The target is phosphoesterase HXTX from Natranaerobiales.

Target sequence: MSMENKLFLVAIPRGRLLSVASSIQRKLNEIFDIYDEKLPPLHVTIDHLTINNQDEYDKAVQIIENICHSKPPFNLQVNGFSFFGPPHKSINLYVEKTTQLQDLSLEIHEALEQEGLSSRPIYNEWEYHISLINTTFALREWSETEFTKAKELVKEWNVNMSCKVEWLELWKPKFQPHLEIEEFFTLGKGEN

Starting nanobody, numbered sequentially along the chain: QVQLVESGGGLVQPGGSLRLSCAASRSIFDFFSTGWYRQAPGKERESVASHNPRGITNYADSVKGRFTISRDNAKNTVYLQMNSLKPEDTAVYYCTTEGESGQVASWGQGTQVTVSS

Predicted complex (target, then binder):
């Protein structure tokens, strides 16, 4: 079947960061009931891909694999919360734009864009984050009152921690909460 | 890389109607949220209406009941039907796509809507 595929290239929070982020996500959804019973997997988006056929898929995978092999593992640094407004309000953990994260993301983006495979938005305005509650794929939106309460609630929590990212994953999103993991890309193979 | 081209703006009297169209250069509806922002002179851009991939529509309070967002998947086109227009609806209207909340992936060039009192 010929289909347009939208793929996410992501880094995955791990360890204590994953535990804390999952706990906050679960608590917010218990209070506000934005998602149905399944919570979306936590991640940091590195790039979005639009793939129209197998040749484009194979090219994208090769580009990402080559770049990842040349880059070392890095720390994913979270520092507090961030919020996106209408039309799809979200509560997020703020991910710092460190040099290592930015360099990896930029190199991948530019290589994919040169081949017409990246569909990530305006690069210089991209904010890295871990969405805890994001309504782009939800069945309802926050009311203004709910969103205000959620923002005040999370200010009582102090999240400042990191984890090591040693690989990236390529996800095929689905409307049900499950994502299909298409590829894994190990970092740190760039020995000379 | 998605290009968006708006049309349908113009001058209309209060109480009138306009229909805005936004043609996309490629298929966008299965994954992108699509929508309309507007920017009045001297004001920040604001979201007016959106249509997320799950089929949920959202509207700014100021336009609920008057504006309707819709789409035609076969034509890769998003519409905004604007009824009961008011002078405060005067703005440049932009078609948008978003892959994640708050981070617009593509903007159109904008189309002017003027509601003269």
């Amino acid at each position: 079947m010929s289909m347009e595929n939208k793929l996410f290239l992501v880094a995955i929070p791990r360890g204590r960061l994953l535990s804390v982020a999952s706990s906050i996500q679960r608590k917010l959804n218990e209070i506000f009931d934005i998602y149905d019973e399944k919570l979306p997997p936590l991640h940091v988006t590195i790039d979005h891909l639009t793939i129209n056929n197998q040749d484009e898929y194979d090219k994208a995978v090769q580009i990402i694999e080559n770049i990842c092999h040349s880059k070392p593992p890095f720390n994913l640094q979270v520092n507090g919360f961030s919020f996106f407004g209408p039309p799809h309000k979200s509560i997020n953990l703020y991910v710092e734009k460190t040099t290592q994260l930015q360099d990896l993301s930029l190199e991948i983006h530019e290589a994919l864009e040169q081949e017409g495979l990246s569909s990530r938005p305006i690069y210089n305005e991209w904010e890295y984050h871990i969405s805890l509650i994001n309504t782009t794929f939800a069945l309802r939106e926050w009311s203004e009152t709910e969103f205000t309460k959620a923002k005040e609630l999370v200010k009582e929590w102090n999240v400042n921690m990191s984890c090591k990212v040693e690989w990236l994953e390529l996800w095929k999103p689905k409307f049900q909460p499950h994502l299909e993991i298409e590829e894994f890309f190990t970092l740190g193979k760039g020995e000379n | 890389q998605v290009q968006l081209v708006e049309s349908g703006g113009g001058l209309v009297q209060p109480g009138g109607s306009l229909r805005l169209s936004c043609a996309a250069s490629r298929s966008i509806f299965d994954f992108f949220s699509t929508g309309w922002y507007r920017q009045a002179p001297g004001k920040e851009r604001e979201s007016v209406a959106s249509h997320n991939p799950r089929g949920i529509t959202n509207y700014a309070d100021s336009v609920k009941g008057r504006f309707t967002i819709s789409r035609d998947n076969a034509k890769n086109t998003v519409y905004l039907q604007m009824n009961s227009l008011k002078p405060e609806d005067t703005a440049v209207y932009y078609c948008t796509t978003e892959g994640e909340s708050g981070q617009v992936a593509s903007w159109g060039q904008g189309t002017q809507v003027t509601v003269s009192s």

All structures and outcomes here are model predictions, and none has been tested in an experiment.

The binder's Thr34, in CDR1, has no stable target contact, and Gly99, in CDR3, only grazes the target's His48 and Thr136. Is T34S/G99N predicted to improve or worsen binding? It improves it greatly, and this mutant becomes the working design. Asn99 rests against target Trp126, while Ser34 just brushes target His88. The binder's Arg26 also gains a salt bridge to target Glu113. Filling the space beside the tryptophan may help, but neither edit is tested alone.

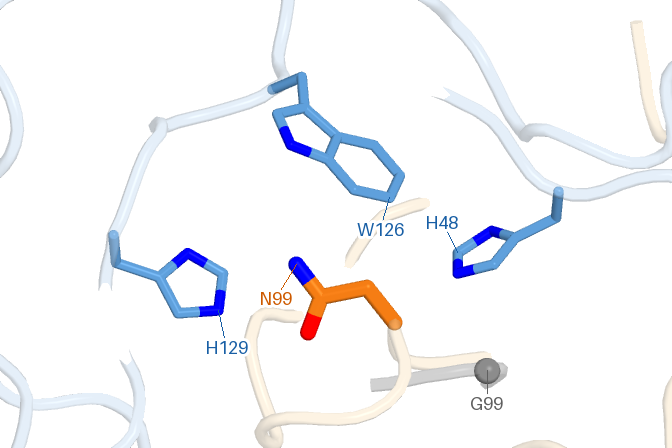
G99N near target His48, Trp126 and His129, with the old side chain gray, the new one orange and target residues blue. In every panel, a dashed line is a polar contact in that particular model; the discussion ignores those that don't recur across predictions.

The binder's Gly102, in CDR3, lies lightly against target Phe84, Gly85, His88 and Thr136. Does the model favour or disfavour complex formation after G102R? It disfavours it, so the edit is dropped. Arg102 contacts Phe84 and hydrogen-bonds to the target backbone at Gly85 and Pro86, but the pose shifts and the binder's Arg26 and Ser27 lose their polar contacts. A long side chain probably fits here only by displacing the binder.

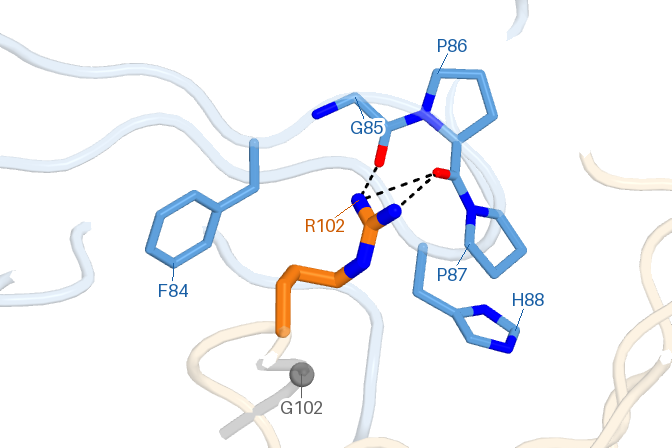
G102R near target Phe84, Gly85, Pro86 and His88, with the old binder laid onto the new pose.

In the binder's CDR1, Phe31 contacts target Lys6 and Pro173. In CDR2, Ser50 touches target Pro87 and hydrogen-bonds to His88, while Asn52 bonds to the target backbone at Thr135, Thr136 and Ala138. Is predicted binding tighter or looser after F31I/S50G/N52T? Tighter, and the working design takes all three edits. Ile31 keeps the Lys6 contact, Gly50 makes little contact, and Thr52 lies against His88. The binder's His51 backbone now bonds to His88, so CDR2 may sit better on this target loop, though no edit can be singled out.

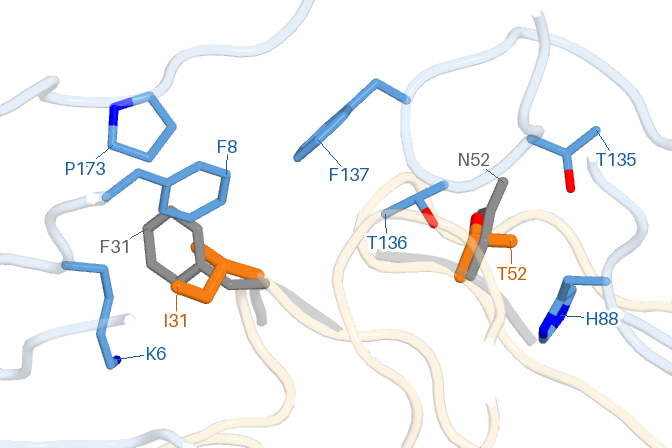
F31I and N52T near target Lys6, His88, Thr136 and Pro173.

The binder's Asp30 forms a salt bridge with target Lys6, Thr52 leans on target His88, and Ser106, in CDR3, skims target Pro121 and Ile122. Is the D30N/T52Q/S106Y mutant expected to bind more strongly or weakly than the working design? Neither; it is about on par and is not kept. Asn30 gives up the salt bridge, while Gln52 bonds to the target backbone at Ala138, and Tyr106 does so at Ser119 and Arg120. Gains and losses may cancel.

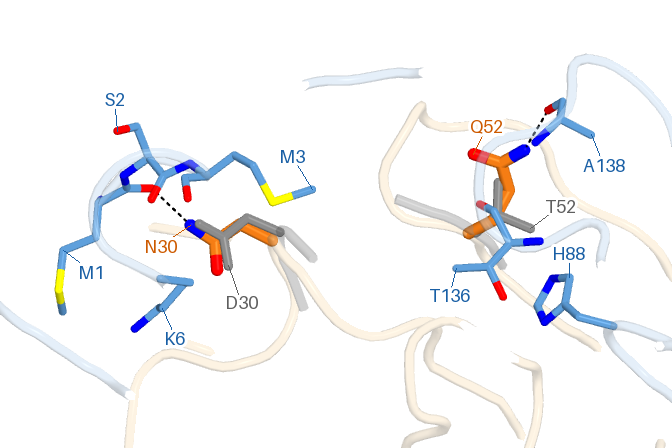
T52Q and D30N near target Lys6, His88, Thr136 and Ala138.

The binder's Ile31 rests against target Lys6. Does I31V improve or worsen predicted binding? Neither; it looks neutral, and Ile31 stays. Valine makes the same contact, suggesting that isoleucine's extra carbon adds little.

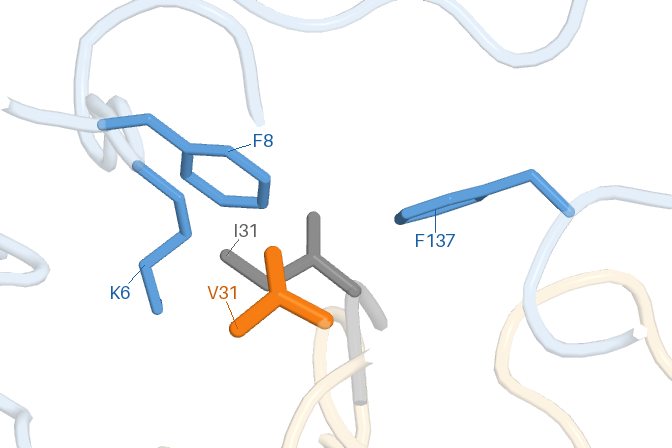
I31V near target Lys6, Phe8 and Phe137.

The binder's Asn99 touches target Trp126. Its neighbour Glu100 contacts target Phe8 and hydrogen-bonds to His43, Thr45 and His48, and through its backbone to Thr136. Is complex formation predicted to be favoured or disfavoured by N99Y/E100S? Strongly disfavoured, and the mutant is discarded. Tyr99 contacts target His48 and Trp126, but Ser100 only grazes target Asn134. Serine is too short to replace a carboxylate reaching into this polar cluster, which likely explains the loss, although the tyrosine may contribute.

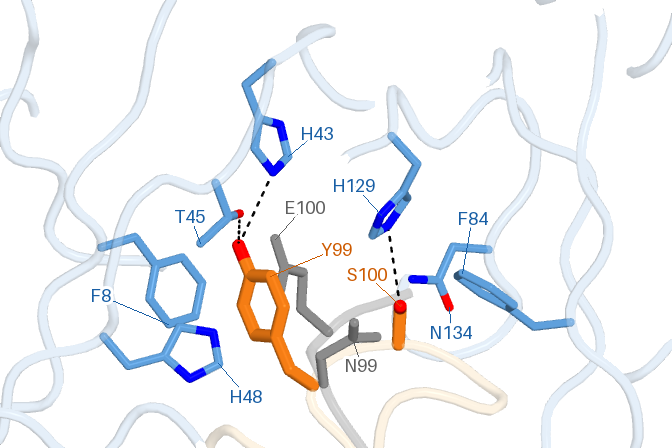
E100S and N99Y near target Phe8, His43, Thr45, His48 and Asn134.

The binder's Thr52 sits against target His88. Should we expect tighter or looser binding after T52I? Much looser, so threonine stays. Ile52 contacts target Thr135 and Thr136 instead, and the binder's Asn58 loses its hydrogen bond to His88. Since asparagine and glutamine both appear here in designs that hold up, the likely problem is a larger, wholly nonpolar side chain in polar surroundings.

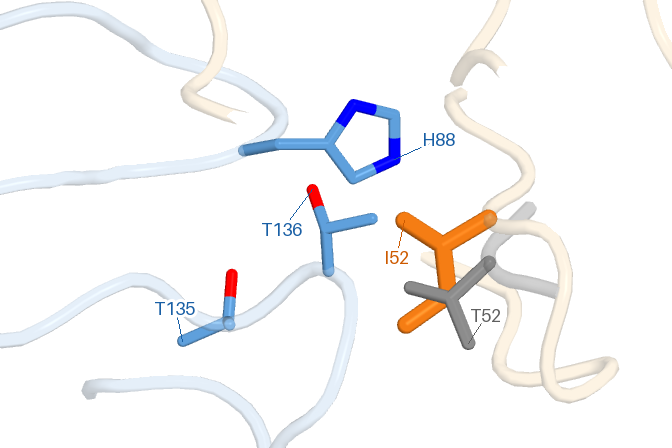
T52I near target His88, Thr135 and Thr136.

The binder's Arg26, in CDR1, forms a salt bridge with target Glu113 and bonds to the backbone of target Ser118. Is the R26S mutant a stronger or weaker binder in the model? Stronger, and it becomes the working design. Ser26 merely brushes target Glu4 and Lys6. The binder's Ser27 and Asp30 lose their polar links to Lys6, while its Ile56 gains contact with target Arg140. These contacts do not readily explain the gain, but they show that a salt bridge can be dispensable.

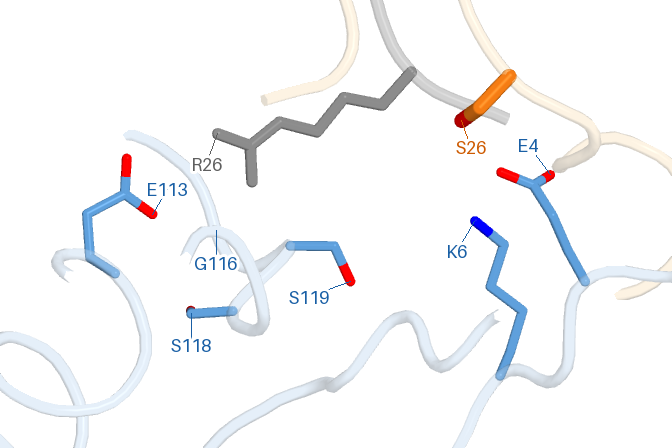
R26S near target Glu4, Lys6, Glu113 and Ser118.

The binder's Asn58, in CDR2, touches target Pro87 and bonds to His88. In CDR3, Ser101 contacts target Phe84 and bonds to Ser90 and His129, while Gly102 lies near target Gly85. Does the model say N58G/S101H/G102E improves or worsens binding? It worsens it severely, and the edits are dropped. No reliable binding arrangement emerges, so new contacts cannot be read. Removing the Asn58 side chain and enlarging two small CDR3 residues could each do harm.

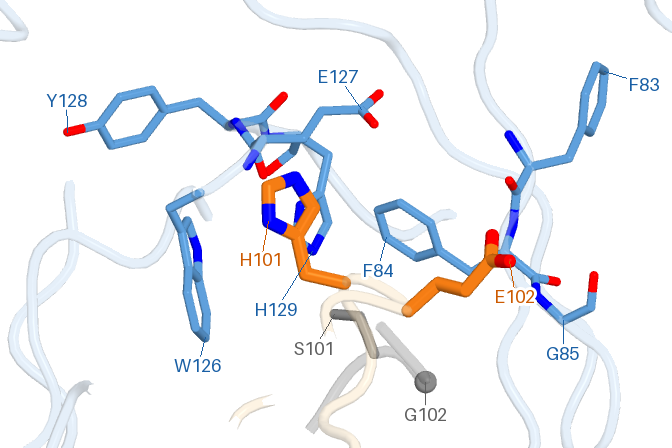
S101H and G102E laid onto the earlier design's pose, near target Phe84, Gly85 and His129.

The binder's Phe32, in CDR1, lies against target Phe8 and His48, Gly50 skims target Pro87 and His88, and Asn99 touches target Trp126. Is the modelled complex favoured or disfavoured by F32Y/G50S/N99S? Heavily disfavoured, and the working design stands. Tyr32 bonds to His48 but leaves Phe8, and Ser99 still touches Trp126. Ser50 bonds to His88, while the binder's His51 loses its backbone bond there. The added hydroxyls may disturb a better fit, but the blame cannot be divided.

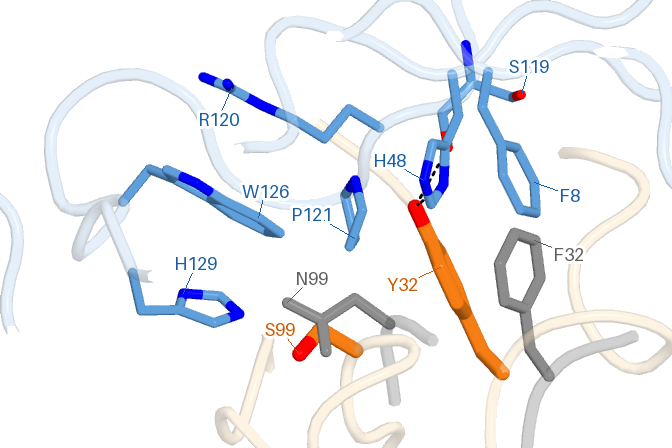
F32Y and N99S near target Phe8, His48, Pro121 and Trp126.

In the binder's CDR2, Pro53 rests on target Thr136 and Phe137. Arg54 lies along target Phe137 and Leu139, bonding to the Phe137 backbone and to Gln176. The binder's Ser106 grazes target Pro121. Is binding computed to be tighter or looser after P53E/R54K/S106Y? Far looser, so none is kept. Glu53 makes only faint contact, and Lys54 touches Phe137 without arginine's hydrogen bonds. Tyr106 bonds to the backbone of target Ser119. It appeared earlier in a neutral mutant, so the CDR2 edits are the likelier cause.

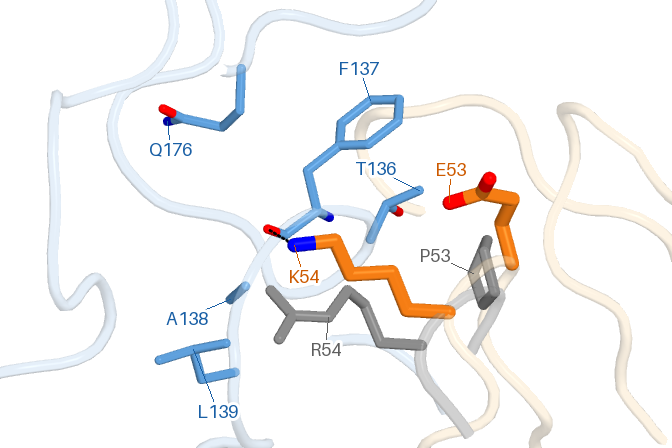
R54K and P53E near target Thr136, Phe137, Leu139 and Gln176.

The binder's Ser33, in CDR1, touches target His88, and Arg54 holds target Phe137, Leu139 and Gln176. Is S33T/R54H predicted to be stronger or weaker than the working design? Much weaker, and it is set aside. The model cannot place this mutant with confidence. Histidine lacks arginine's reach, and threonine's methyl group might crowd His88, but both explanations are conjecture.

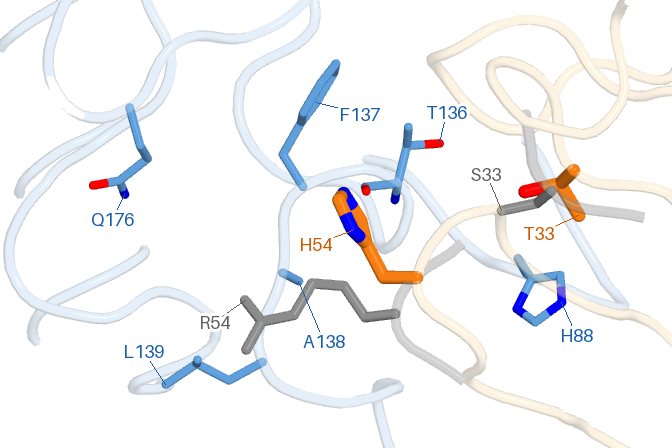
R54H and S33T near target His88, Phe137, Leu139 and Gln176.

The binder's Ile56, in CDR2, contacts target Leu139 and Arg140, and Gly102 sits lightly by target Phe84 and Gly85. Would you expect I56V/G102R to improve or worsen binding? It worsens predicted binding sharply and is not carried forward. There is no dependable pose to inspect. G102R was already unfavourable alone, making it the main suspect, though shortening Ile56 may add to the loss.

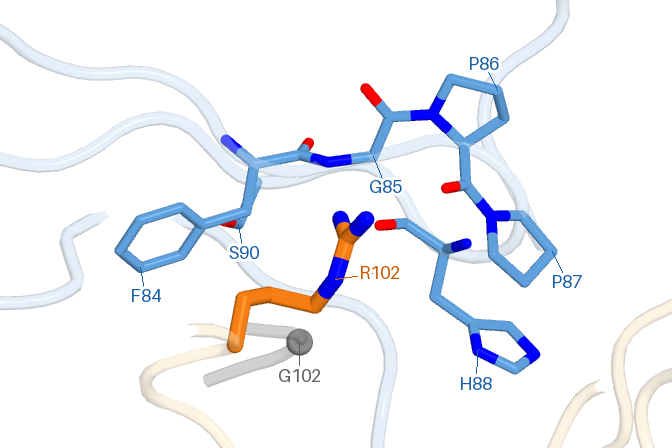
G102R laid onto the earlier design's pose, near target Phe84, Gly85, Pro86 and His88.

The binder's Thr52 and Asn58 both meet target His88, while Arg54 bonds to target Phe137 and Gln176. Is complex formation favoured or disfavoured by T52L/R54I/N58Y in the prediction? Strongly disfavoured, and the mutant is dropped. Its position on the target is left uncertain. Leucine and isoleucine side chains cannot hydrogen-bond, and tyrosine is much bulkier than asparagine, so CDR2 probably loses both polar contacts and fit.

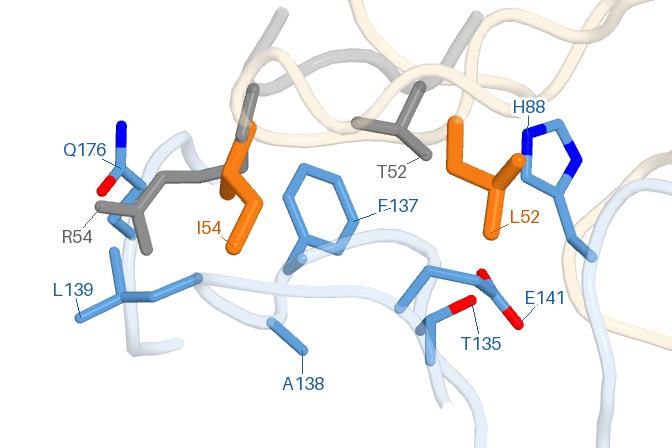
R54I and T52L laid onto the earlier design's pose, near target His88, Phe137, Leu139 and Gln176.

The binder's Ser26 brushes target Glu4 and Lys6, Arg54 engages target Phe137, Leu139 and Gln176, and Ser106 skims target Pro121. Is modelled binding tighter or looser after S26A/R54H/S106Y? Much looser, and the working design is unchanged. Ala26 has no lasting contact and Tyr106 rests on Pro121. His54 touches target Phe175 in place of arginine's partners, and the binder's Pro53 loses Phe137. Losing arginine is the likeliest cause, although that edit is never isolated.

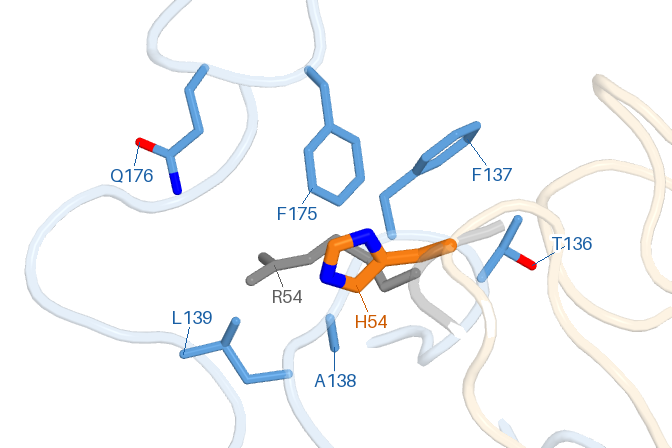
R54H near target Phe137, Leu139, Phe175 and Gln176.

The best design overall carries R26S/F31I/T34S/S50G/N52T/G99N and is predicted to bind far better than the start, with a confidently modelled interface.

Final sequence: QVQLVESGGGLVQPGGSLRLSCAASSSIFDIFSSGWYRQAPGKERESVAGHTPRGITNYADSVKGRFTISRDNAKNTVYLQMNSLKPEDTAVYYCTTENESGQVASWGQGTQVTVSS

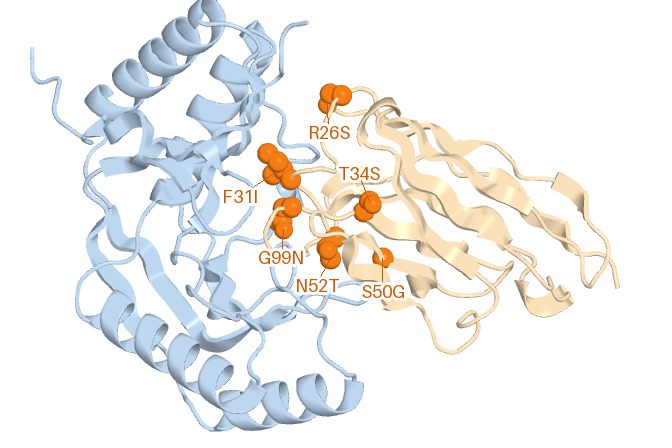
The whole final complex, with the target pale blue, the binder pale orange and side chains that differ from the start as orange spheres.

The predictions favour a binder that fits closely around the target's Pro86 to His88 loop, using framework Tyr37 and Ser47, small residues at 33 and 50, and polar Thr52 and Asn58. Beside target Phe137 and Leu139, they favour the nonpolar surfaces of Pro53 and Ile56 together with the long, hydrogen-bonding Arg54. In CDR3, they favour Asn99 against target Trp126, Glu100 reaching target His43, Thr45 and His48, and small residues at 101 and 102. In CDR1, Phe32 suits target Phe8, isoleucine or valine serves at 31, and serine does better than arginine at 26.

The clearest things to avoid are isoleucine at binder position 52 and arginine at 102. Replacing Arg54 or Glu100 also looks costly, though that evidence comes from combined edits. A new hydrogen bond or salt bridge is no guarantee of better predicted binding, especially when existing contacts are lost.